Student: The target is a ParB-like nuclease family protein from Bacillaceae: MKTLDDIILNRLRQSPPKDCSVVPGSTPVIAFGKFRSAKVATISLNPSYHEFDIVKGERRFHTLESLGITKYEEINETHKNLVLDYCERYFERPGIVYSDWFDRIADFLKKSTGYDYYDGTACHLDLSQWATLDVWGKLSSNQKKALISSSDLELLGEIIKNGQIHTLFLNGKTTSKEIFKYLNIKPQKILLRPTTKAEKTKYKVEGYVAQTDRILEMKIGRTINLIGWNTYLKYAGKDTIEILSQWVGQEIQIFKSQK

The starting nanobody is: QVQLVESGGGLVQPGGRLRLSCAASGFTDNDILSQWYRQSPGTERELVAAIDSDGTDIDYGDSVKGRFTISRDNAKTTVYLEMNSLKPEDTATYYCSAVHKYILYWGRGTQVTVSS

Structure prediction before any mutation:
């Protein structure tokens, strides 16, 4: 029986798929934050290439170069511990965090649920642990298939199975639909606000809800809640944020009452 | 206390018609997004129809467009679903739903069975 740490080491030792725009020398991003103890996670498609920028002389995540090696097969237990230290302490270094992405979501999660990246009750995960130079939307279908490998999905499932996460949050219509598609989950759609003719720029607000006991073929051993929405929070107006935060809080309460 | 009570469900033959009603009480005003959802055993709950507070913004699920009509009577605080040309695939529990002041509410549901 492999431990989660054994699975992480084996995952780290795998080279990236060729011709998939993977950031050269990057290590797979196992998680953002305290994934072993977090109660909830946001989930997206893959890490931003900005996560491998150098910020004031510091790295957000280790590379082969920063580990002093040239091949993924050289990754050992010491290297794994260094990689995981940066992953787990990601939100303990606020000057390093990619705040353009995380701050708006953190504010929303705290308002709607009380969970927070910065206190370790929330973390962030991705379907693919590889950061790419091209944004996800510009990748071909074959590149996306290669980037979301069986190893990526196995690691995601093992993190959830061995952790405390009860809810996955999906930010935005495209991200939600792609994640549900890759996980073979059909969500319920909930209309929260219709498109209004009187205010020509107001778009409808929809929520997505699903529950699962597995990540594809891997049984988790408990029910996991999935909550997504059709609006990318970075661009959402105040009314949309209020609607979504009330609804997300309501859905969390419904799920927790089912114990 | 907010309450949504559905009525009008039952057994009907294919090609038949039914009218569902959802009586609402306990809301502080009529600024309500009113909706009908349905769910068959083993499937996800799906939107059937929605109507805004003044009746100008109406939405239908693709599978019911042209056959179902949602309407509202604000004086009675009641929302209706007129179901025509019913098919066996329309067999489901139908739920009234409302969004009021950012809160989503559900009724208990009423059964519609379309069978020979």
């Amino acid at each position: 029986m492999k431990t989660l740490d054994d699975i992480i080491l084996n995952r780290l030792r795998q080279s990236p798929p060729k011709d998939c725009s993977v950031v050269p020398g990057s290590t797979p991003v196992i998680a953002f934050g305290k994934f072993r103890s977090a109660k909830v996670a946001t989930i997206s498609l893959n890490p931003s290439y900005h996560e491998f920028d150098i910020v004031k002389g510091e790295r957000r995540f280790h590379t082969l170069e920063s580990l002093g090696i040239t091949k993924y097969e050289e990754i050992n237990e010491t290297h794994k511990n260094l990689v995981l230290d940066y992953c787990e302490r990601y939100f303990e270094r606020p000057g390093i965090v990619y705040s353009d992405w995380f701050d708006r979501i953190a504010d929303f999660l705290k308002k709607s649920t009380g969970y927070d990246y910065y206190d370790g009750t929330a973390c962030h995960l991705d379907l693919s642990q590889w950061a790419t130079l091209d944004v996800w939307g510009k990748l071909s279908s074959n590149q996306k298939k290669a980037l979301i490998s069986s190893s990526d999905l196995e690691l995601l499932g093992e993190i959830i199975k061995n952790g405390q996460i009860h809810t996955l949050f999906l930010n935005g219509k495209t991200t939600s639909k792609e994640i549900f598609k890759y996980l073979n989950i059909k969500p319920q759609k909930i209309l929260l606000r219709p498109t209004t003719k009187a205010e020509k720029t107001k778009y409808k607000v929809e929520g997505y809800v699903a529950q699962t006991d597995r990540i594809l073929e891997m049984k988790i051993g408990r029910t996991i809640n999935l909550i997504g929405w059709n609006t990318y929070l970075k661009y959402a107006g105040k009314d949309t944020i209020e609607i979504l935060s009330q609804w997300v809080g309501q859905e969390i309460q419904i799920f927790k009452s089912q114990k | 206390q907010v309450q949504l009570v559905e009525s009008g469900g039952g057994l009907v033959q294919p090609g038949g018609r039914l009218r569902l009603s959802c009586a609402a009480s306990g809301f502080t005003d009529n600024d309500i997004l009113s909706q009908w959802y349905r769910q068959s055993p083993g499937t996800e709950r799906e939107l059937v129809a929605a109507i805004d507070s003044d009746g100008t913004d109406i939405d239908y699920g693709d599978s019911v467009k042209g056959r179902f009509t949602i309407s509202r009577d604000n004086a009675k605080t009641t929302v209706y679903l007129e179901m025509n040309s019913l098919k066996p695939e329309d067999t489901a529990t139908y739920y009234c739903s409302a969004v009021h002041k950012y809160i989503l509410y559900w009724g208990r549901g009423t059964q519609v069975t379309v069978s020979s």

Tutor: Every effect on binding we discuss, like every structure, is predicted by computation rather than measured.

Student: What does L33F, in the binder's CDR1, do in the first trial?

Tutor: It is predicted to improve binding greatly. The leucine rests against the target's L191 and P194; phenylalanine keeps both and also reaches L192 and R193. A broad, flat ring probably covers this largely nonpolar stretch more fully than a branched chain can. L33F enters the working design.

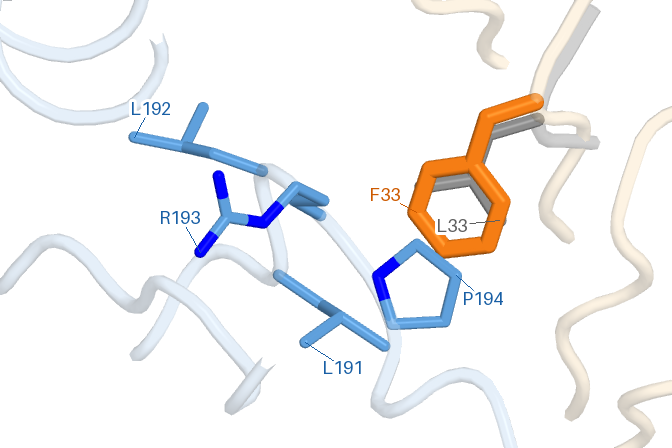
L33F beside target L191, L192, R193 and P194, with the old side chain gray, the new one orange and target residues blue. Here and below, any dashes link polar atoms that lie close in one sampled model; the text goes by what most predictions agree on, which may be fewer bonds.

Student: How about Y102W, in CDR3?

Tutor: Computed binding goes down. The tyrosine hydrogen-bonds to target D239 and lies along a helix, against D239, E242, I243 and Q246. Tryptophan gives up the hydrogen bond and the Q246 contact, and the binder's I103 also loses Q246. A new salt bridge from binder D54 to target K197 apparently cannot compensate, so Y102 stays.

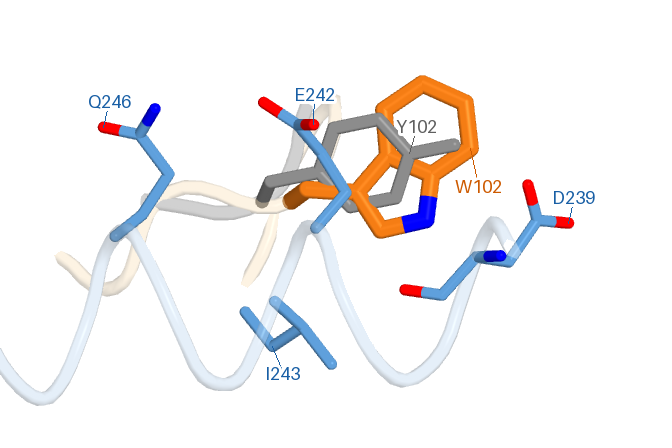
Y102W with target D239, E242, I243 and Q246.

Student: And Y102V at the same position?

Tutor: That design ranks far lower. There is no reliable predicted placement, so valine's contacts cannot be described. It may simply be too short to replace the ring along the target helix, and it has no hydroxyl to offer D239.

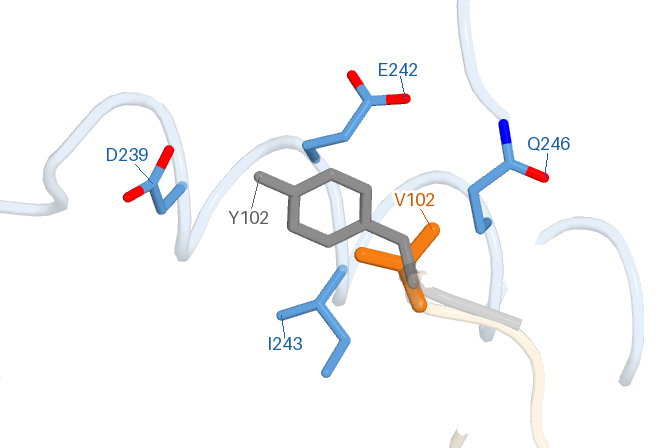
Y102V shown with the target's D239, E242, I243 and Q246.

Student: What happens with F33H, back in CDR1?

Tutor: It is predicted to impair binding severely, and F33 remains. Phenylalanine covers target L191 through P194, but the histidine model is too uncertain for a comparison of contacts. A smaller, more polar ring is plausibly a poor partner for leucine and proline.

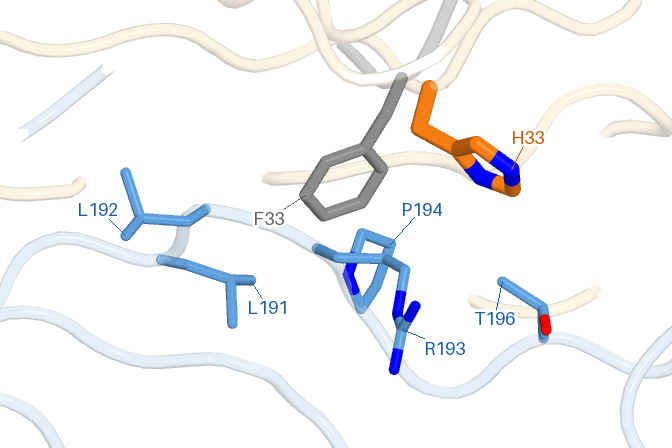
F33H with target L191, L192, R193, P194 and T196.

Student: Y102K puts a positive charge in CDR3. How does it fare?

Tutor: Computed binding drops sharply. Lysine forms a salt bridge with target D239 in place of tyrosine's hydrogen bond and still touches E242 and I243, but both it and binder I103 are out of contact with Q246. Pairing charges seems an inadequate substitute for the ring and its hydroxyl, and the mutation is discarded.

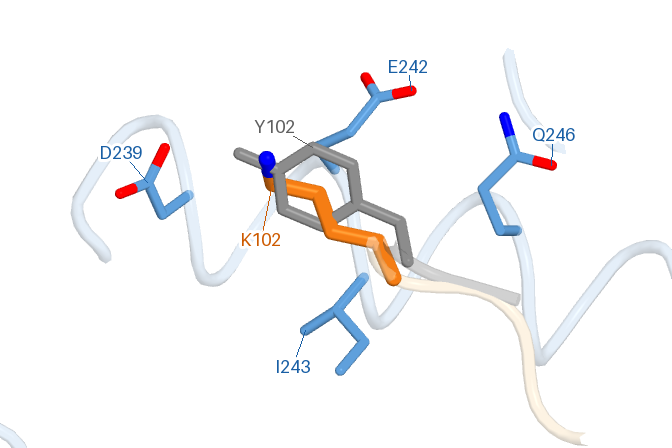
Y102K next to target D239, E242, I243 and Q246.

Student: What about A50Y, in CDR2?

Tutor: This one ranks higher. Alanine only grazes target L191, whereas tyrosine lies against both L191 and P194. Binder F33 loses its contact with target R193, but a second ring on this nonpolar patch appears to be worth more. The working design now carries L33F/A50Y.

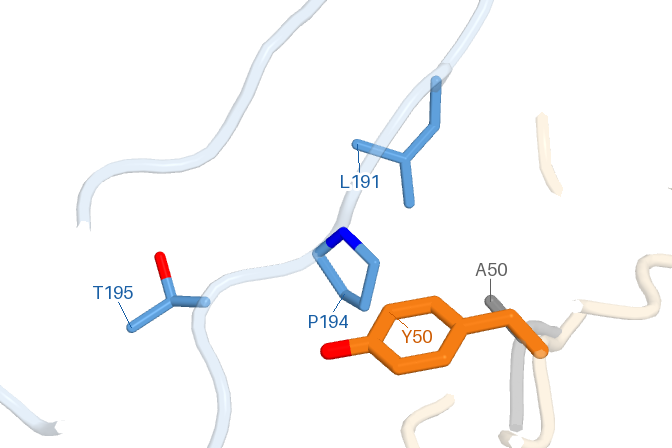
A50Y with target L191, P194 and T195.

Student: With Y50 in place, what does Y102V do?

Tutor: It is again predicted to impair binding greatly. This time the contacts can be read: valine touches target E242, I243 and Q246, but loses all of tyrosine's contact with D239, including the hydrogen bond. Binder I103 also comes away from Q246. Merely touching the helix seems insufficient, and Y102 is retained.

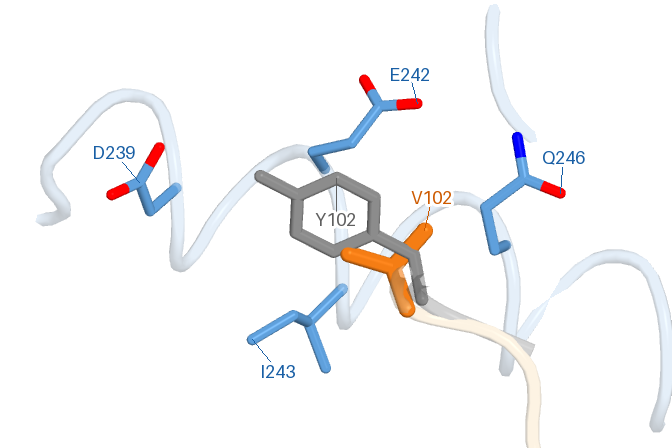
Y102V alongside target D239, E242, I243 and Q246.

Student: How does L104I, further along CDR3, compare with the working design?

Tutor: It ranks lower, so L104 stays. Both residues make a backbone hydrogen bond to target Q250, and isoleucine adds contact with target L192. Meanwhile, target Q246 trades binder I103 for Y102. Branching nearer the backbone may shift the loop, though these contacts don't clearly explain the loss.

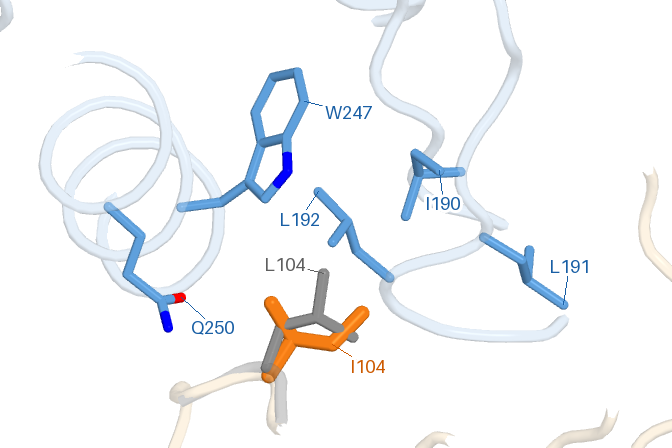
L104I among target I190, L191, L192, W247 and Q250.

Student: What is the prediction for F33W?

Tutor: A large fall in computed binding. Phenylalanine touches target L191 and P194; tryptophan keeps P194 but exchanges L191 for T196, and binder I103 loses target Q246. The double ring may be too bulky to settle against the strand. The working design keeps F33.

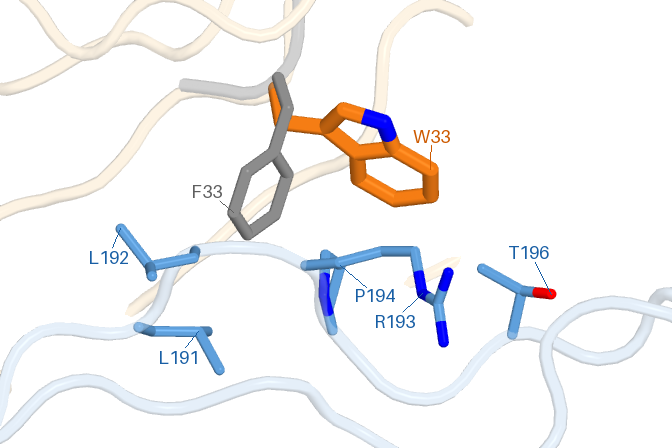
F33W with target L191, L192, R193, P194 and T196.

Student: And L104H in CDR3?

Tutor: It ranks far lower and is dropped. Like isoleucine, histidine preserves the backbone hydrogen bond to target Q250 and gains L192. Elsewhere, the binder's framework E44 loses its contact and salt bridge with target K186. Both replacements may disturb how the binder sits, with a polar ring perhaps especially unwelcome beside the target's leucine.

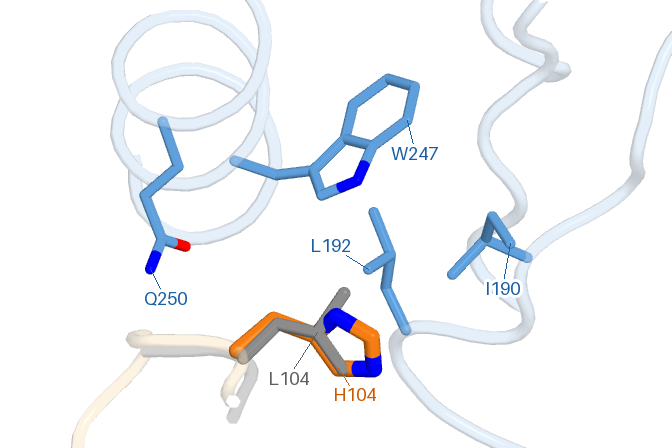
L104H near target I190, L192, W247 and Q250.

Student: What comes of D52V, in CDR2?

Tutor: Computed binding goes up. Aspartate has no consistent contact with the target, and valine only brushes target P194, so direct contact explains little. Removing a charge beside a nonpolar patch might make that area easier to bury. The working design becomes L33F/A50Y/D52V.

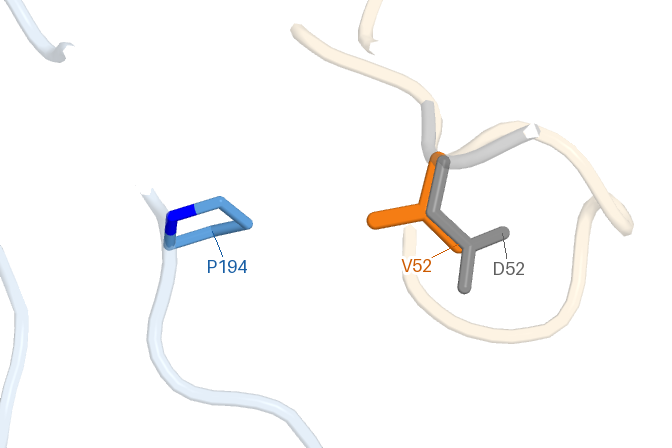
D52V beside target P194.

Student: How does the trial of Y102E turn out?

Tutor: The mutation is predicted to impair binding heavily and is not kept. Glutamate still touches target E242 and I243 but loses D239, plausibly because the helix's acidic residues repel it. Binder I103 loses target Q246, and binder D57 loses both its contact with target T196 and its hydrogen bond to the K197 backbone.

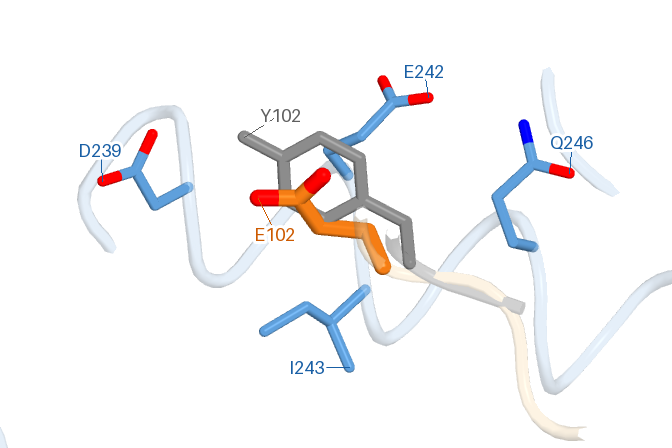
Y102E with target D239, E242, I243 and Q246.

Student: What does V99F do in CDR3?

Tutor: Computed binding goes down steeply. Valine sits against target L192, while phenylalanine meets target I243 instead. Binder F33 also loses L192, and target Q246 passes from binder I103 to Y102. The ring probably outgrows the space and displaces its neighbours, so V99 stays.

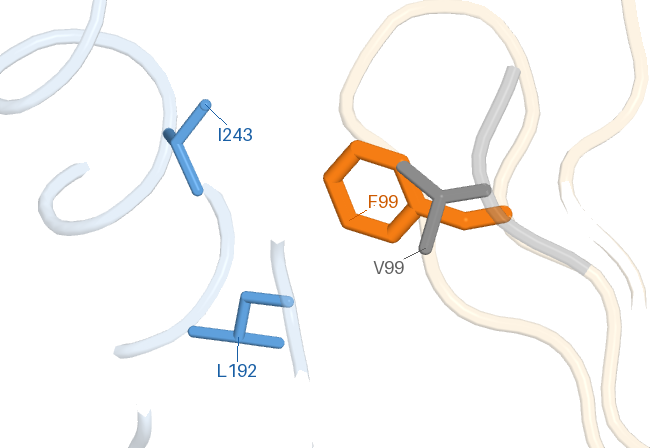
V99F with target L192 and I243.

Student: And D57H, in CDR2?

Tutor: Predicted binding is essentially unchanged. Aspartate touches target T196 and K197 and hydrogen-bonds to the K197 backbone; histidine bonds to the backbone of T195 instead. One hold on this loop seems about as useful as the other, and the working design retains D57.

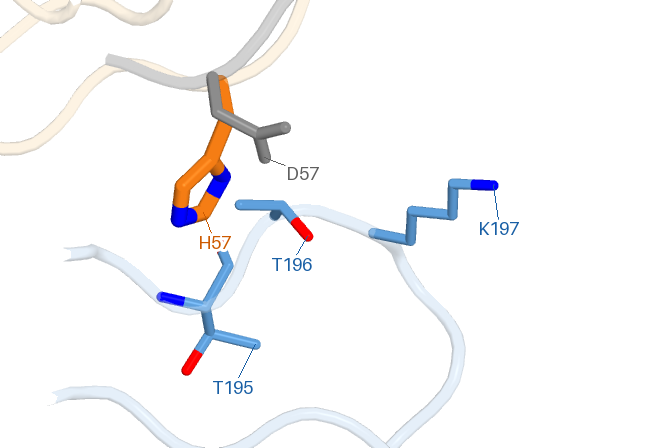
D57H beside target T195, T196 and K197.

Student: Which design is best overall?

Tutor: The one carrying L33F/A50Y/D52V, which ranks far higher than the start and has a confidently predicted interface. Its sequence is: QVQLVESGGGLVQPGGRLRLSCAASGFTDNDIFSQWYRQSPGTERELVAYIVSDGTDIDYGDSVKGRFTISRDNAKTTVYLEMNSLKPEDTATYYCSAVHKYILYWGRGTQVTVSS

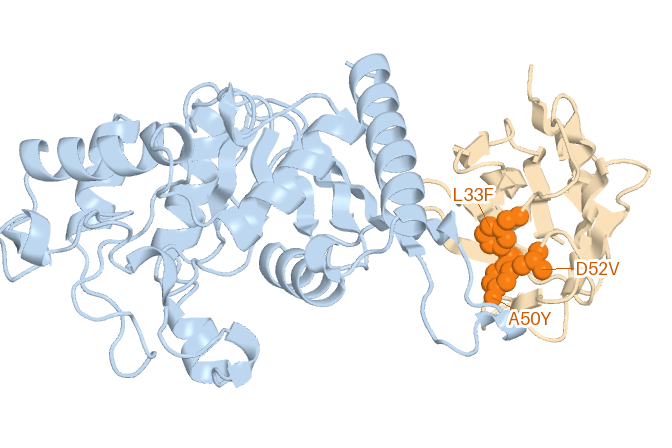
The whole final complex, with the target pale blue, the binder pale orange and the side chains changed by L33F/A50Y/D52V as orange spheres.

Student: So what does this target want from a binder?

Tutor: The predictions favor well-fitted aromatic cover over target L191 and P194: phenylalanine at binder position 33 and tyrosine at 50, with valine preferred to aspartate nearby at 52. Along the target helix, they favor tyrosine at 102, which combines packing against E242 and I243 with a hydrogen bond to D239. Compact valine at 99 suits target L192, leucine is preferred at 104, and position 57 accepts aspartate or histidine.

The modelled interface also relies on binder Q35 and Y37 hydrogen-bonding to the backbone of target L191, with Y37 and W106 against target I190, although no trial tests these positions.

The predictions argue against extra bulk such as tryptophan at 33 or phenylalanine at 99, histidine at 33 or 104, isoleucine at 104, and every replacement tried for Y102, whether larger, smaller or charged.